The target is an RNase H type-1 domain-containing protein from Brassiceae.

Target sequence: MSLQTPTPFVTCKTGAAWNKSSNKAGLAWVFIEITDAKKNQGSMTQDLVTSPLIAEALALRSGLVSAADMNLTQIHIFSDNSTLIRAINNDMQIKEIYEIITNIQQIASAFVDISFSHLSRNFNSEADTLAKNAIATLVVSDPLMRGTWT

Starting nanobody, numbered sequentially along the chain: QVQLQESGGGLVQAGGSLRLSCAASGRTLSIFAIGWFRQAPGKEREFVAAIKWNLPITKYVDSVKGRFTISRDNSKNTVYLEMNSLKPEDTAVYYCGAKTVGRSRWEEPENYNYWGQGTQVTVSS

The two are predicted to dock like this:
Amino acid sequence: MSLQTPTPFVTCKTGAAWNKSSNKAGLAWVFIEITDAKKNQGSMTQDLVTSPLIAEALALRSGLVSAADMNLTQIHIFSDNSTLIRAINNDMQIKEIYEIITNIQQIASAFVDISFSHLSRNFNSEADTLAKNAIATLVVSDPLMRGTWT
Amino acid sequence: QVQLQESGGGLVQAGGSLRLSCAASGRTLSIFAIGWFRQAPGKEREFVAAIKWNLPITKYVDSVKGRFTISRDNSKNTVYLEMNSLKPEDTAVYYCGAKTVGRSRWEEPENYNYWGQGTQVTVSS
């Protein structure tokens, strides 16, 4: 493999919205320096999510996968969940997210430069809103969930 | 959860060569960068060289470029520091450390999660 010029650094903010009653989550990620609206953000839904920590870990992984799919090689990833960031950076074994963290570390190892940092909730509103919108769309689309809007 | 063991230190005359080894056990090293640091008496721990396990990316402090080579052997879970043209100022305890790749600034010892016990390198004039 030949060495190539690394891509410019980008910032990725991630967030999740967890619905306890349905065990579903909206996951979202936003890239700050990318101007192409088809690529600069994304969201998805995930079934069988049993805690907000799992939801946040899955959202961070999804942002990282999206960055890898865009062939980005240098990235700063942010989450407003400090437990998640400490687990990643300190190689902590938190049982409920251990496999997700292992997968995050494996994907991260392919980046030329990558960081995981805590971002206060005040600065993560875009990702939070996107995550909430994703789960709101799922609830409206699911016939079993239509009667639960409040 | 990662255990690191340095070896290969010793006494050598100026201009000589040594090869240090950092053998790792525990978790898969693919998620780590491995760094060599050195500490002379009364001085702070100084960055020497680092290698990212999964990519062929290396970094060196300027004072060792062209004299030291860092490399890895995936089959032995071992990182090597090949030190040539040694000078008395290279005298120090050499430590290997492992950091997860998501911590920036490979040159900063505070970012390393695991450390070995050190191996003494003494270069006589």

All structures and changes in binding described here were computed, and none was measured.

## Trial 1: Asn54Glu + Leu55Asn

With Asn54Glu + Leu55Asn, the nanobody was predicted to bind far worse than the starting design. In CDR2, Asn54 had hydrogen-bonded to and packed against target Ser109 at the end of a helix, while Leu55 lay against target Ala110 and Val112. The variant could not be placed reliably. Adding a charge and making a hydrophobic contact polar could each have hurt.

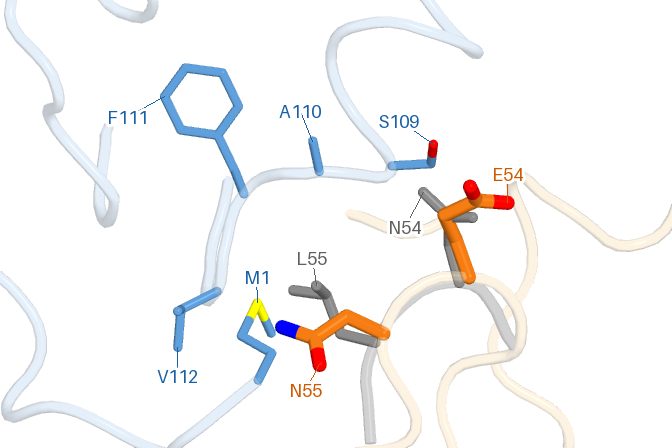
Asn54Glu + Leu55Asn overlaid on the earlier pose near target Ser109, Ala110 and Val112, with old side chains gray, new ones orange and target residues blue. These views use one predicted model apiece and draw its polar contacts as dashes; the text follows the consensus of the predictions, so the two can differ.

## Trial 2: Asn54Asp

Asn54Asp alone also made the modelled interaction much weaker, with no dependable binding pose. Aspartate has nearly the shape of asparagine, but its side chain is negative and cannot donate a hydrogen bond. That probably suited target Ser109 badly, especially since the C-terminal end of a helix tends to disfavor negative charge.

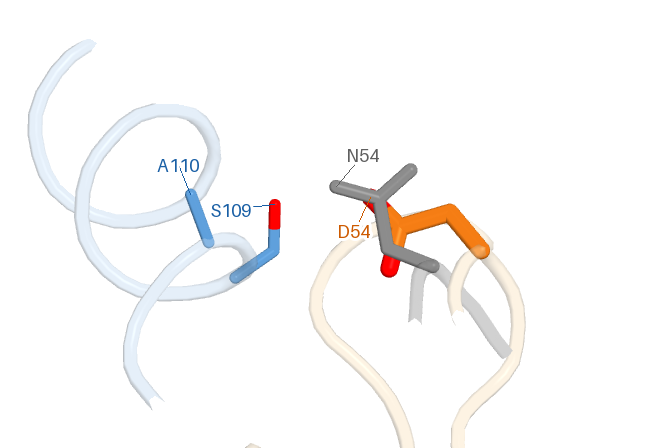
Asn54Asp superimposed on the earlier pose beside target Ser109 and Ala110.

## Trial 3: Arg27Glu + Arg103Ile

Arg27Glu + Arg103Ile was computed to be highly unfavorable. Arg27 in CDR1 had formed a salt bridge with target Asp91, and Arg103 in CDR3 had packed against target Asn89 and hydrogen-bonded to Asn90. No convincing complex emerged. Glutamate would be expected to repel Asp91, and an isoleucine side chain cannot hydrogen-bond, so either edit might have been responsible.

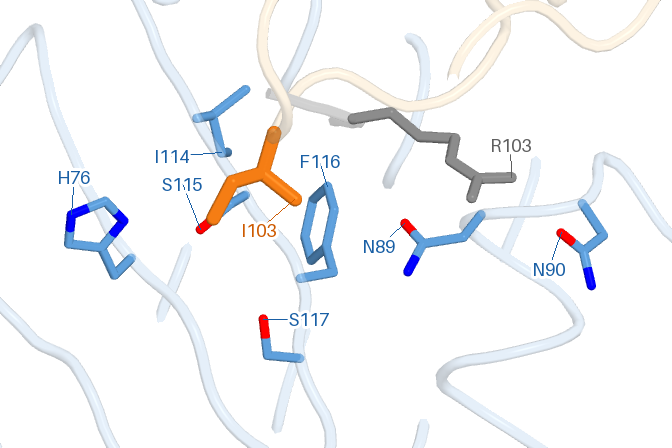
Arg103Ile overlaid on the earlier pose, with target Asn89, Asn90 and Phe116.

## Trial 4: Ile57Gln

The Ile57Gln variant was a much poorer predicted binder. Ile57 in CDR2 had joined Leu55 in covering target Val112, and with glutamine there the pose became uncertain. A flexible, polar side chain was likely a poor substitute for a compact hydrophobic one against valine.

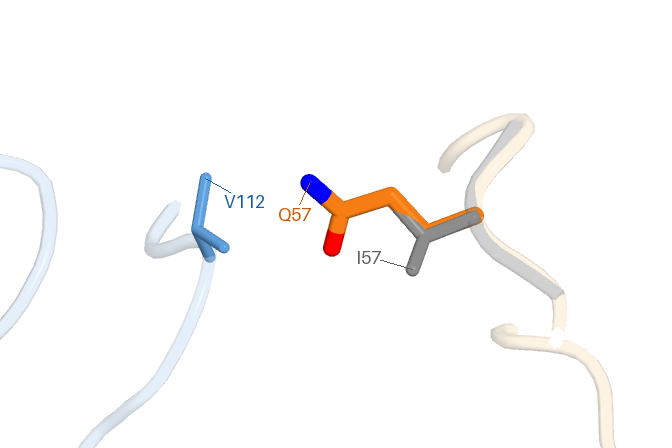
Ile57Gln superimposed on the earlier pose next to target Val112.

## Trial 5: Thr100Val + Val101Ala

Thr100Val + Val101Ala outperformed the starting design in silico and became the incumbent. In CDR3, Thr100 had hydrogen-bonded to the backbone of target Asn89, whereas the similarly shaped valine packed against target Asp91. Val101 had rested on target Ala108 and Ser109, but alanine only grazed Ile88, Asn89, Ala108, Ile114 and Phe116. Binder Asn54 also lost its packing against Ser109.

These contacts do not readily explain the gain. A smaller residue at 101 may have let the loop settle more comfortably, but neither edit was tested alone.

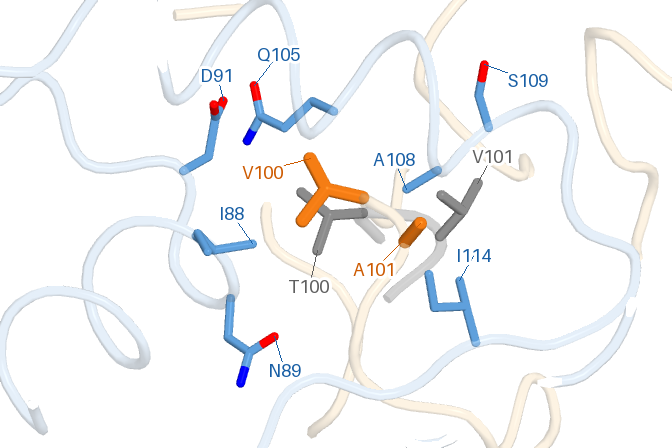
Thr100Val + Val101Ala among target Asn89, Asp91, Ala108 and Ser109.

## Trial 6: Phe32Tyr + Ser104Ala

Phe32Tyr + Ser104Ala was predicted to bind worse than the incumbent. Phe32 in CDR1 had no persistent target contact at this stage, while tyrosine hydrogen-bonded to the backbone of target Val112 and packed against Ile114. In CDR3, alanine lost Ser104's faint contact with target Asp113 and Ile114. The apparent gain in contacts leaves the decline unexplained.

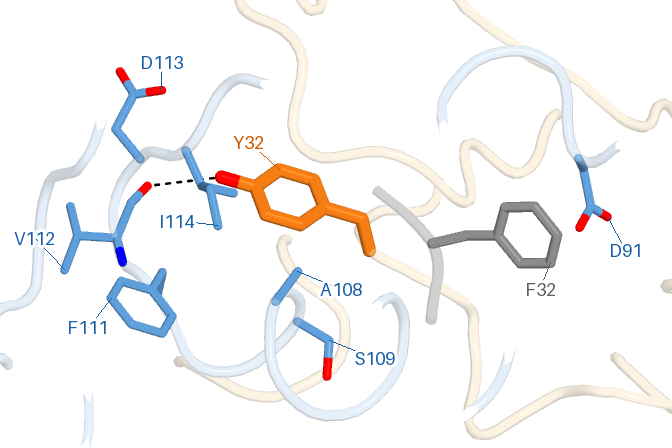
Phe32Tyr near target Val112, Asp113 and Ile114.

## Trial 7: Tyr114Arg

Tyr114Arg weakened the modelled interaction. This CDR3 tyrosine had both hydrogen-bonded to and packed against target Asp91, and arginine made a salt bridge instead. Elsewhere, binder Ala101 gained a backbone hydrogen bond to target Gln105, and binder Asn113 began packing against Asp91. Since Arg27 already paired with that aspartate, a second positive charge may have been worth less than the ring it replaced.

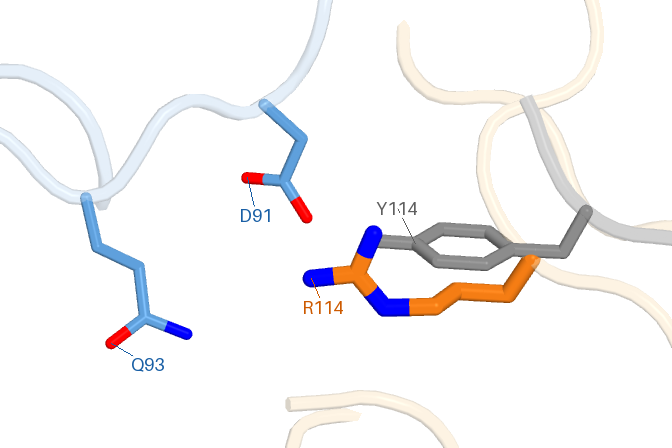
Tyr114Arg beside target Asp91 and Gln93.

## Trial 8: Phe32Met + Gly102Pro

Phe32Met + Gly102Pro badly underperformed in silico and gave no trustworthy pose. Binder Phe32 had lacked a stable contact, but Gly102 in CDR3 had made a backbone-to-backbone hydrogen bond with Phe116 on a target strand. Proline has no amide hydrogen and restricts backbone geometry, making it the likelier cause, though methionine may have contributed.

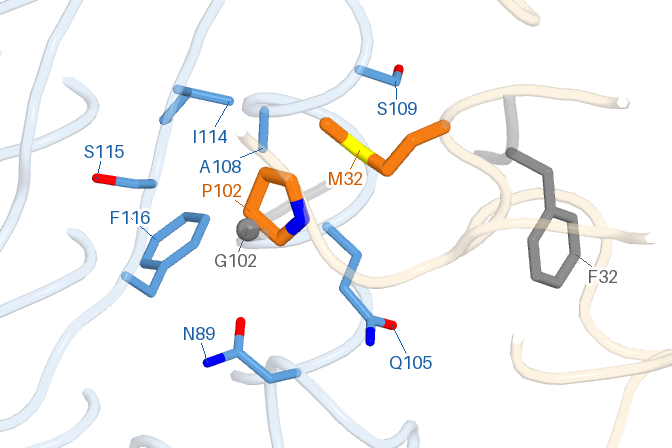
Phe32Met + Gly102Pro with target Ala108, Ile114 and Phe116.

## Trial 9: Arg27Asn + Ile57Trp

The computed effect of Arg27Asn + Ile57Trp was strongly unfavorable, and the variant's position on the target was unresolved. Asparagine could not reproduce Arg27's salt bridge with target Asp91. Tryptophan kept position 57 hydrophobic but may have been too bulky for the place isoleucine had occupied against target Val112.

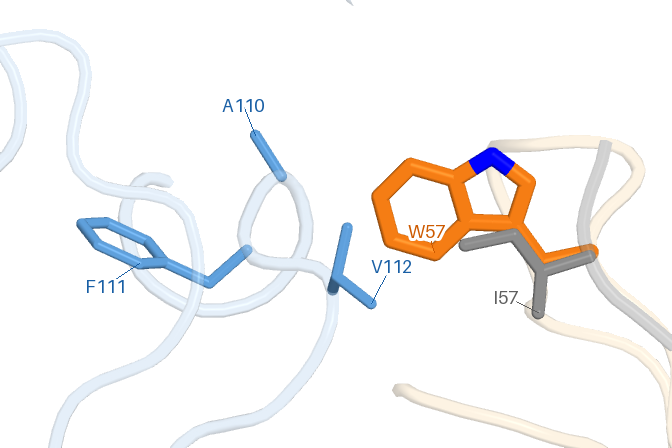
Ile57Trp overlaid on the earlier pose near target Ala110, Phe111 and Val112.

## Trial 10: Asn54His + Leu55Val

Asn54His + Leu55Val was predicted to bind much worse. Histidine preserved the hydrogen bond to target Ser109, but valine gave up Leu55's packing against target Val112 and only brushed Ala110. The shorter side chain probably could not reach far enough, although a cost from histidine cannot be excluded.

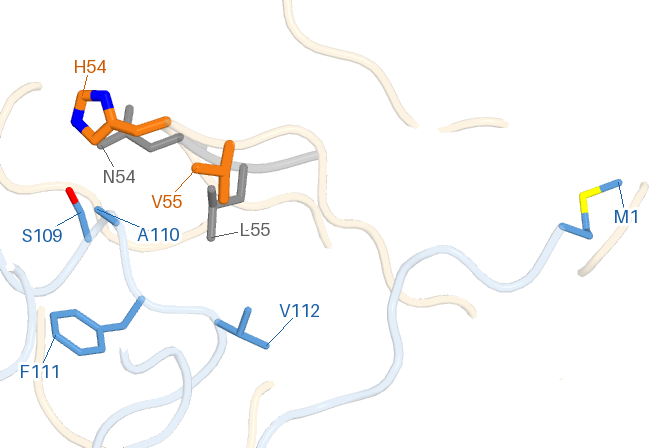
Asn54His + Leu55Val facing target Ser109, Ala110 and Val112.

## Trial 11: Arg105Gly

Arg105Gly produced a better predicted binder and was carried forward as the incumbent. Neither arginine nor glycine at this CDR3 position made a lasting target contact, but binder Ala101 gained a backbone hydrogen bond to target Gln105. Glycine may have helped indirectly by allowing a different loop shape. The same bond had appeared with Tyr114Arg, so it did not guarantee a gain.

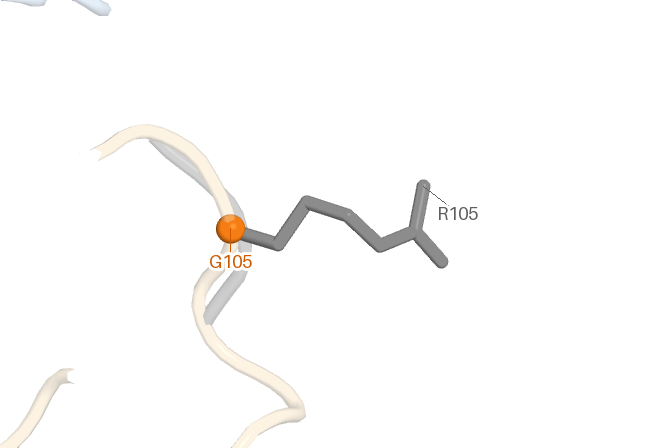
Arg105Gly, with no target residue close enough to be drawn.

## Trial 12: Phe32Asn + Asn54Arg

The modelled interaction got weaker with Phe32Asn + Asn54Arg. In the incumbent, Phe32 now packed against target Ala108, Asp113 and Ile114, whereas asparagine merely skimmed Ala108 and Ser109. Arg54 kept the hydrogen bond to target Ser109 and added packing there. Binder Ser104 gained a hydrogen bond to target Asp113, while binder Lys52 lost one to the Ser109 backbone. Losing the aromatic packing plausibly outweighed the additions, but the edits were not separated.

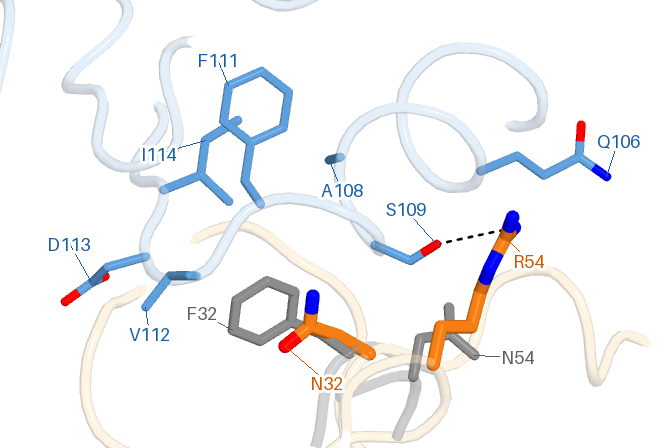
Phe32Asn + Asn54Arg near target Ala108, Ser109, Asp113 and Ile114.

## Trial 13: Ala101Phe

Ala101Phe fell far short of the incumbent in silico. The ring packed against target Ala108, Ser109 and Ile114, replacing alanine's backbone hydrogen bond to target Gln105, and binder Leu55 regained contact with target Ala110. However, binder Phe32 lost its packing against target Asp113 and Ile114, and Arg27 lost a hydrogen bond to target Thr102. The large side chain seems to have made its contacts by displacing others.

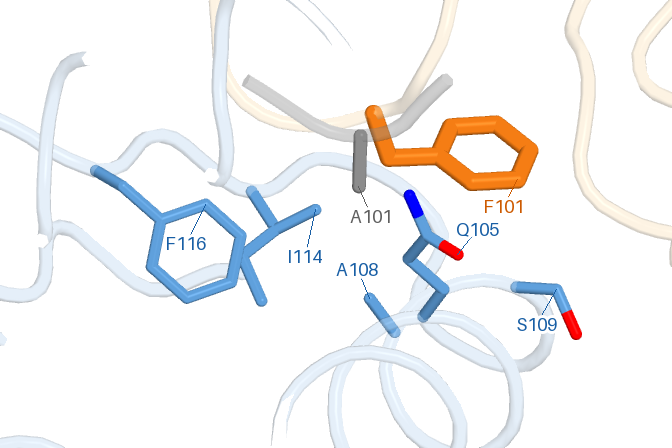
Ala101Phe among target Gln105, Ala108, Ser109 and Ile114.

## Trial 14: Arg27Tyr + Tyr114Glu

Arg27Tyr + Tyr114Glu gave a far poorer predicted binder, with no reliable pose. Besides its salt bridge with target Asp91, Arg27 had by now been hydrogen-bonding to target Tyr98 and Thr102 and packing against Tyr98. Binder Tyr114 had been another partner of Asp91. The edits removed a positive charge and introduced a negative one near that aspartate, which probably made the site repulsive.

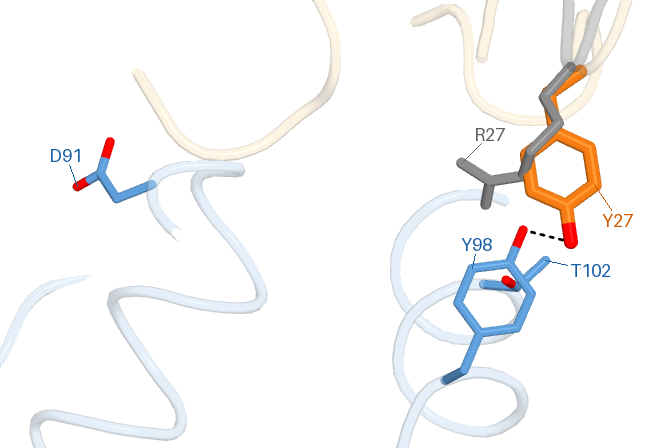
Arg27Tyr with target Asp91, Tyr98 and Thr102.

## Trial 15: Leu55Phe + Asn113Arg

Leu55Phe + Asn113Arg was computed to be very unfavorable. Leu55 had packed against target Val112, and Asn113 in CDR3 had hydrogen-bonded to the backbone of target Asn89. Both replacements were larger and may have crowded these sites, but without a credible pose the cause remained open.

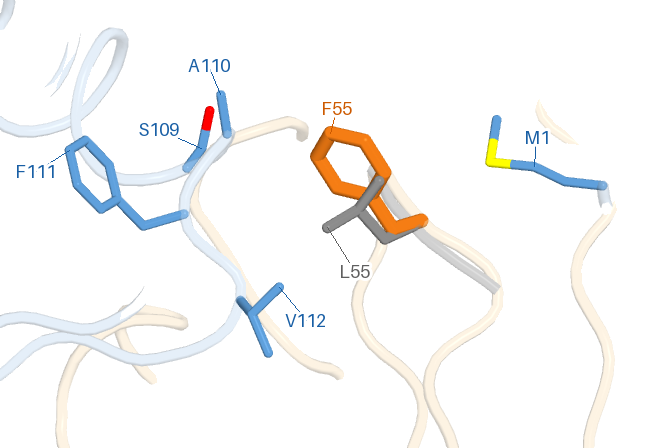
Leu55Phe superimposed on the earlier pose near target Ala110, Phe111 and Val112.

## Trial 16: Ala101Pro + Glu108Ile

Ala101Pro + Glu108Ile was predicted to bind better and became the incumbent. Proline traded alanine's backbone hydrogen bond to target Gln105 for packing against Gln105 and Ala108. Binder Val100 lost its packing against Gln105, but in CDR1, Ser30 began packing against that glutamine and Arg27 hydrogen-bonded to it. Binder position 108, in CDR3, had no consistent contact as either glutamate or isoleucine.

Proline may have stiffened the loop while fitting a tight space. An indirect benefit from Glu108Ile was also possible, so the credit belongs to the pair.

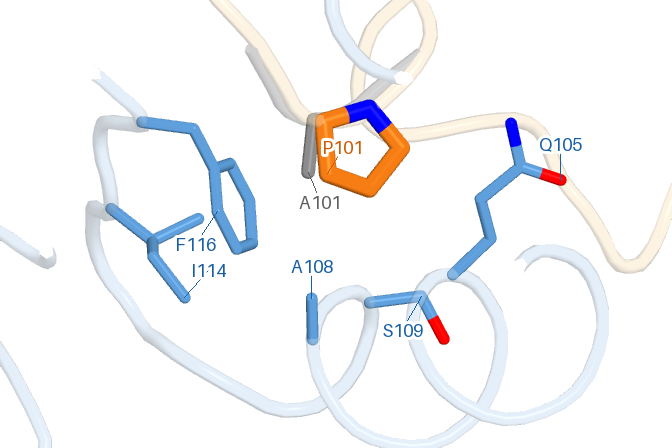
Ala101Pro beside target Gln105 and Ala108.

## Trial 17: Phe32Tyr + Pro101Arg

With Phe32Tyr + Pro101Arg, the modelled interaction became far weaker and the pose was no longer dependable. Binder Phe32 had packed against target Asp113 and Ile114, and Pro101 against target Gln105 and Ala108. Arginine was probably too large for position 101, as phenylalanine had seemed to be, though the tyrosine could also have contributed.

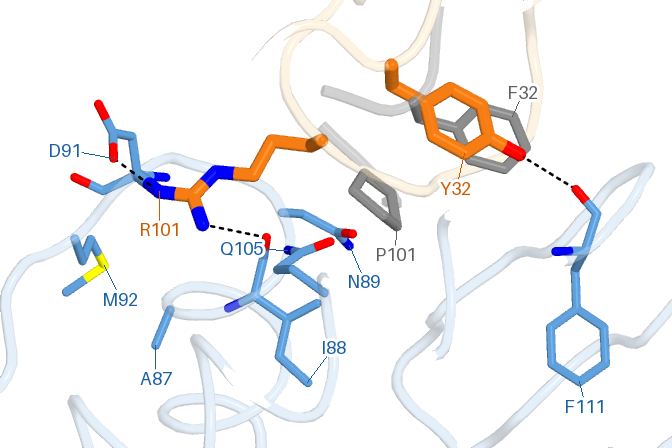
Phe32Tyr + Pro101Arg with target Asn89, Asp91, Gln105 and Phe111.

## The overall best design

The best design came from trial 16 and carried Thr100Val + Val101Pro + Arg105Gly + Glu108Ile relative to the start, all in CDR3. It was predicted to bind far better than the starting nanobody, with a confidently modelled interface.

Final sequence: QVQLQESGGGLVQAGGSLRLSCAASGRTLSIFAIGWFRQAPGKEREFVAAIKWNLPITKYVDSVKGRFTISRDNSKNTVYLEMNSLKPEDTAVYYCGAKVPGRSGWEIPENYNYWGQGTQVTVSS

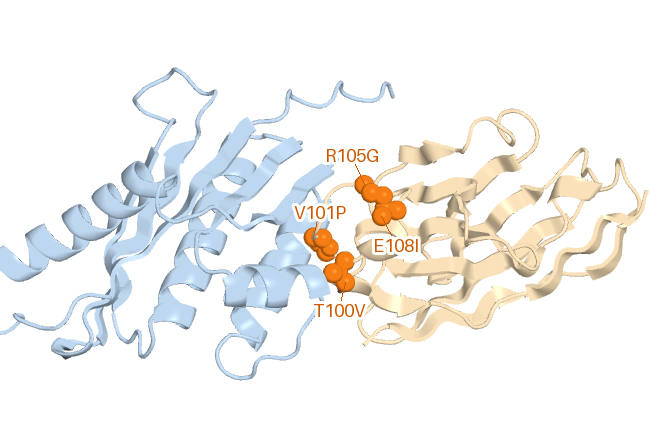
The final complex, with the target pale blue, the binder pale orange and side chains that differ from the start as orange spheres.

## What this target wants from a binder

Around target Asp91, the predictions favor a positive arginine at binder position 27, which also reaches target Thr102 and Gln105, together with Tyr114 for hydrogen bonding and packing and Val100 for packing. The neighboring target Asn89 and Asn90 were served by the polar side chains of binder Arg103 and Asn113.

At target Val112, they favor medium-sized aliphatic residues, namely binder Leu55 and Ile57. Nearby, binder Lys52 bonded to the backbone of target Ser109 and Phe111, and neutral Asn54 to Ser109. Binder Phe32 covered target Asp113 and Ile114.

Within CDR3, they favor a compact residue at 101, with proline against target Gln105 and Ala108 in the best design. They also favor keeping Gly102 for its backbone bond to target Phe116, and glycine at 105, away from the contact surface.

The clearest things to avoid, each predicted to hurt as a single edit, are aspartate at binder position 54, glutamine at 57, a bulky ring at 101 and arginine at 114. Paired edits also argue, less directly, against acidic residues facing target Asp91, proline at binder position 102 and resizing the side chains over target Val112.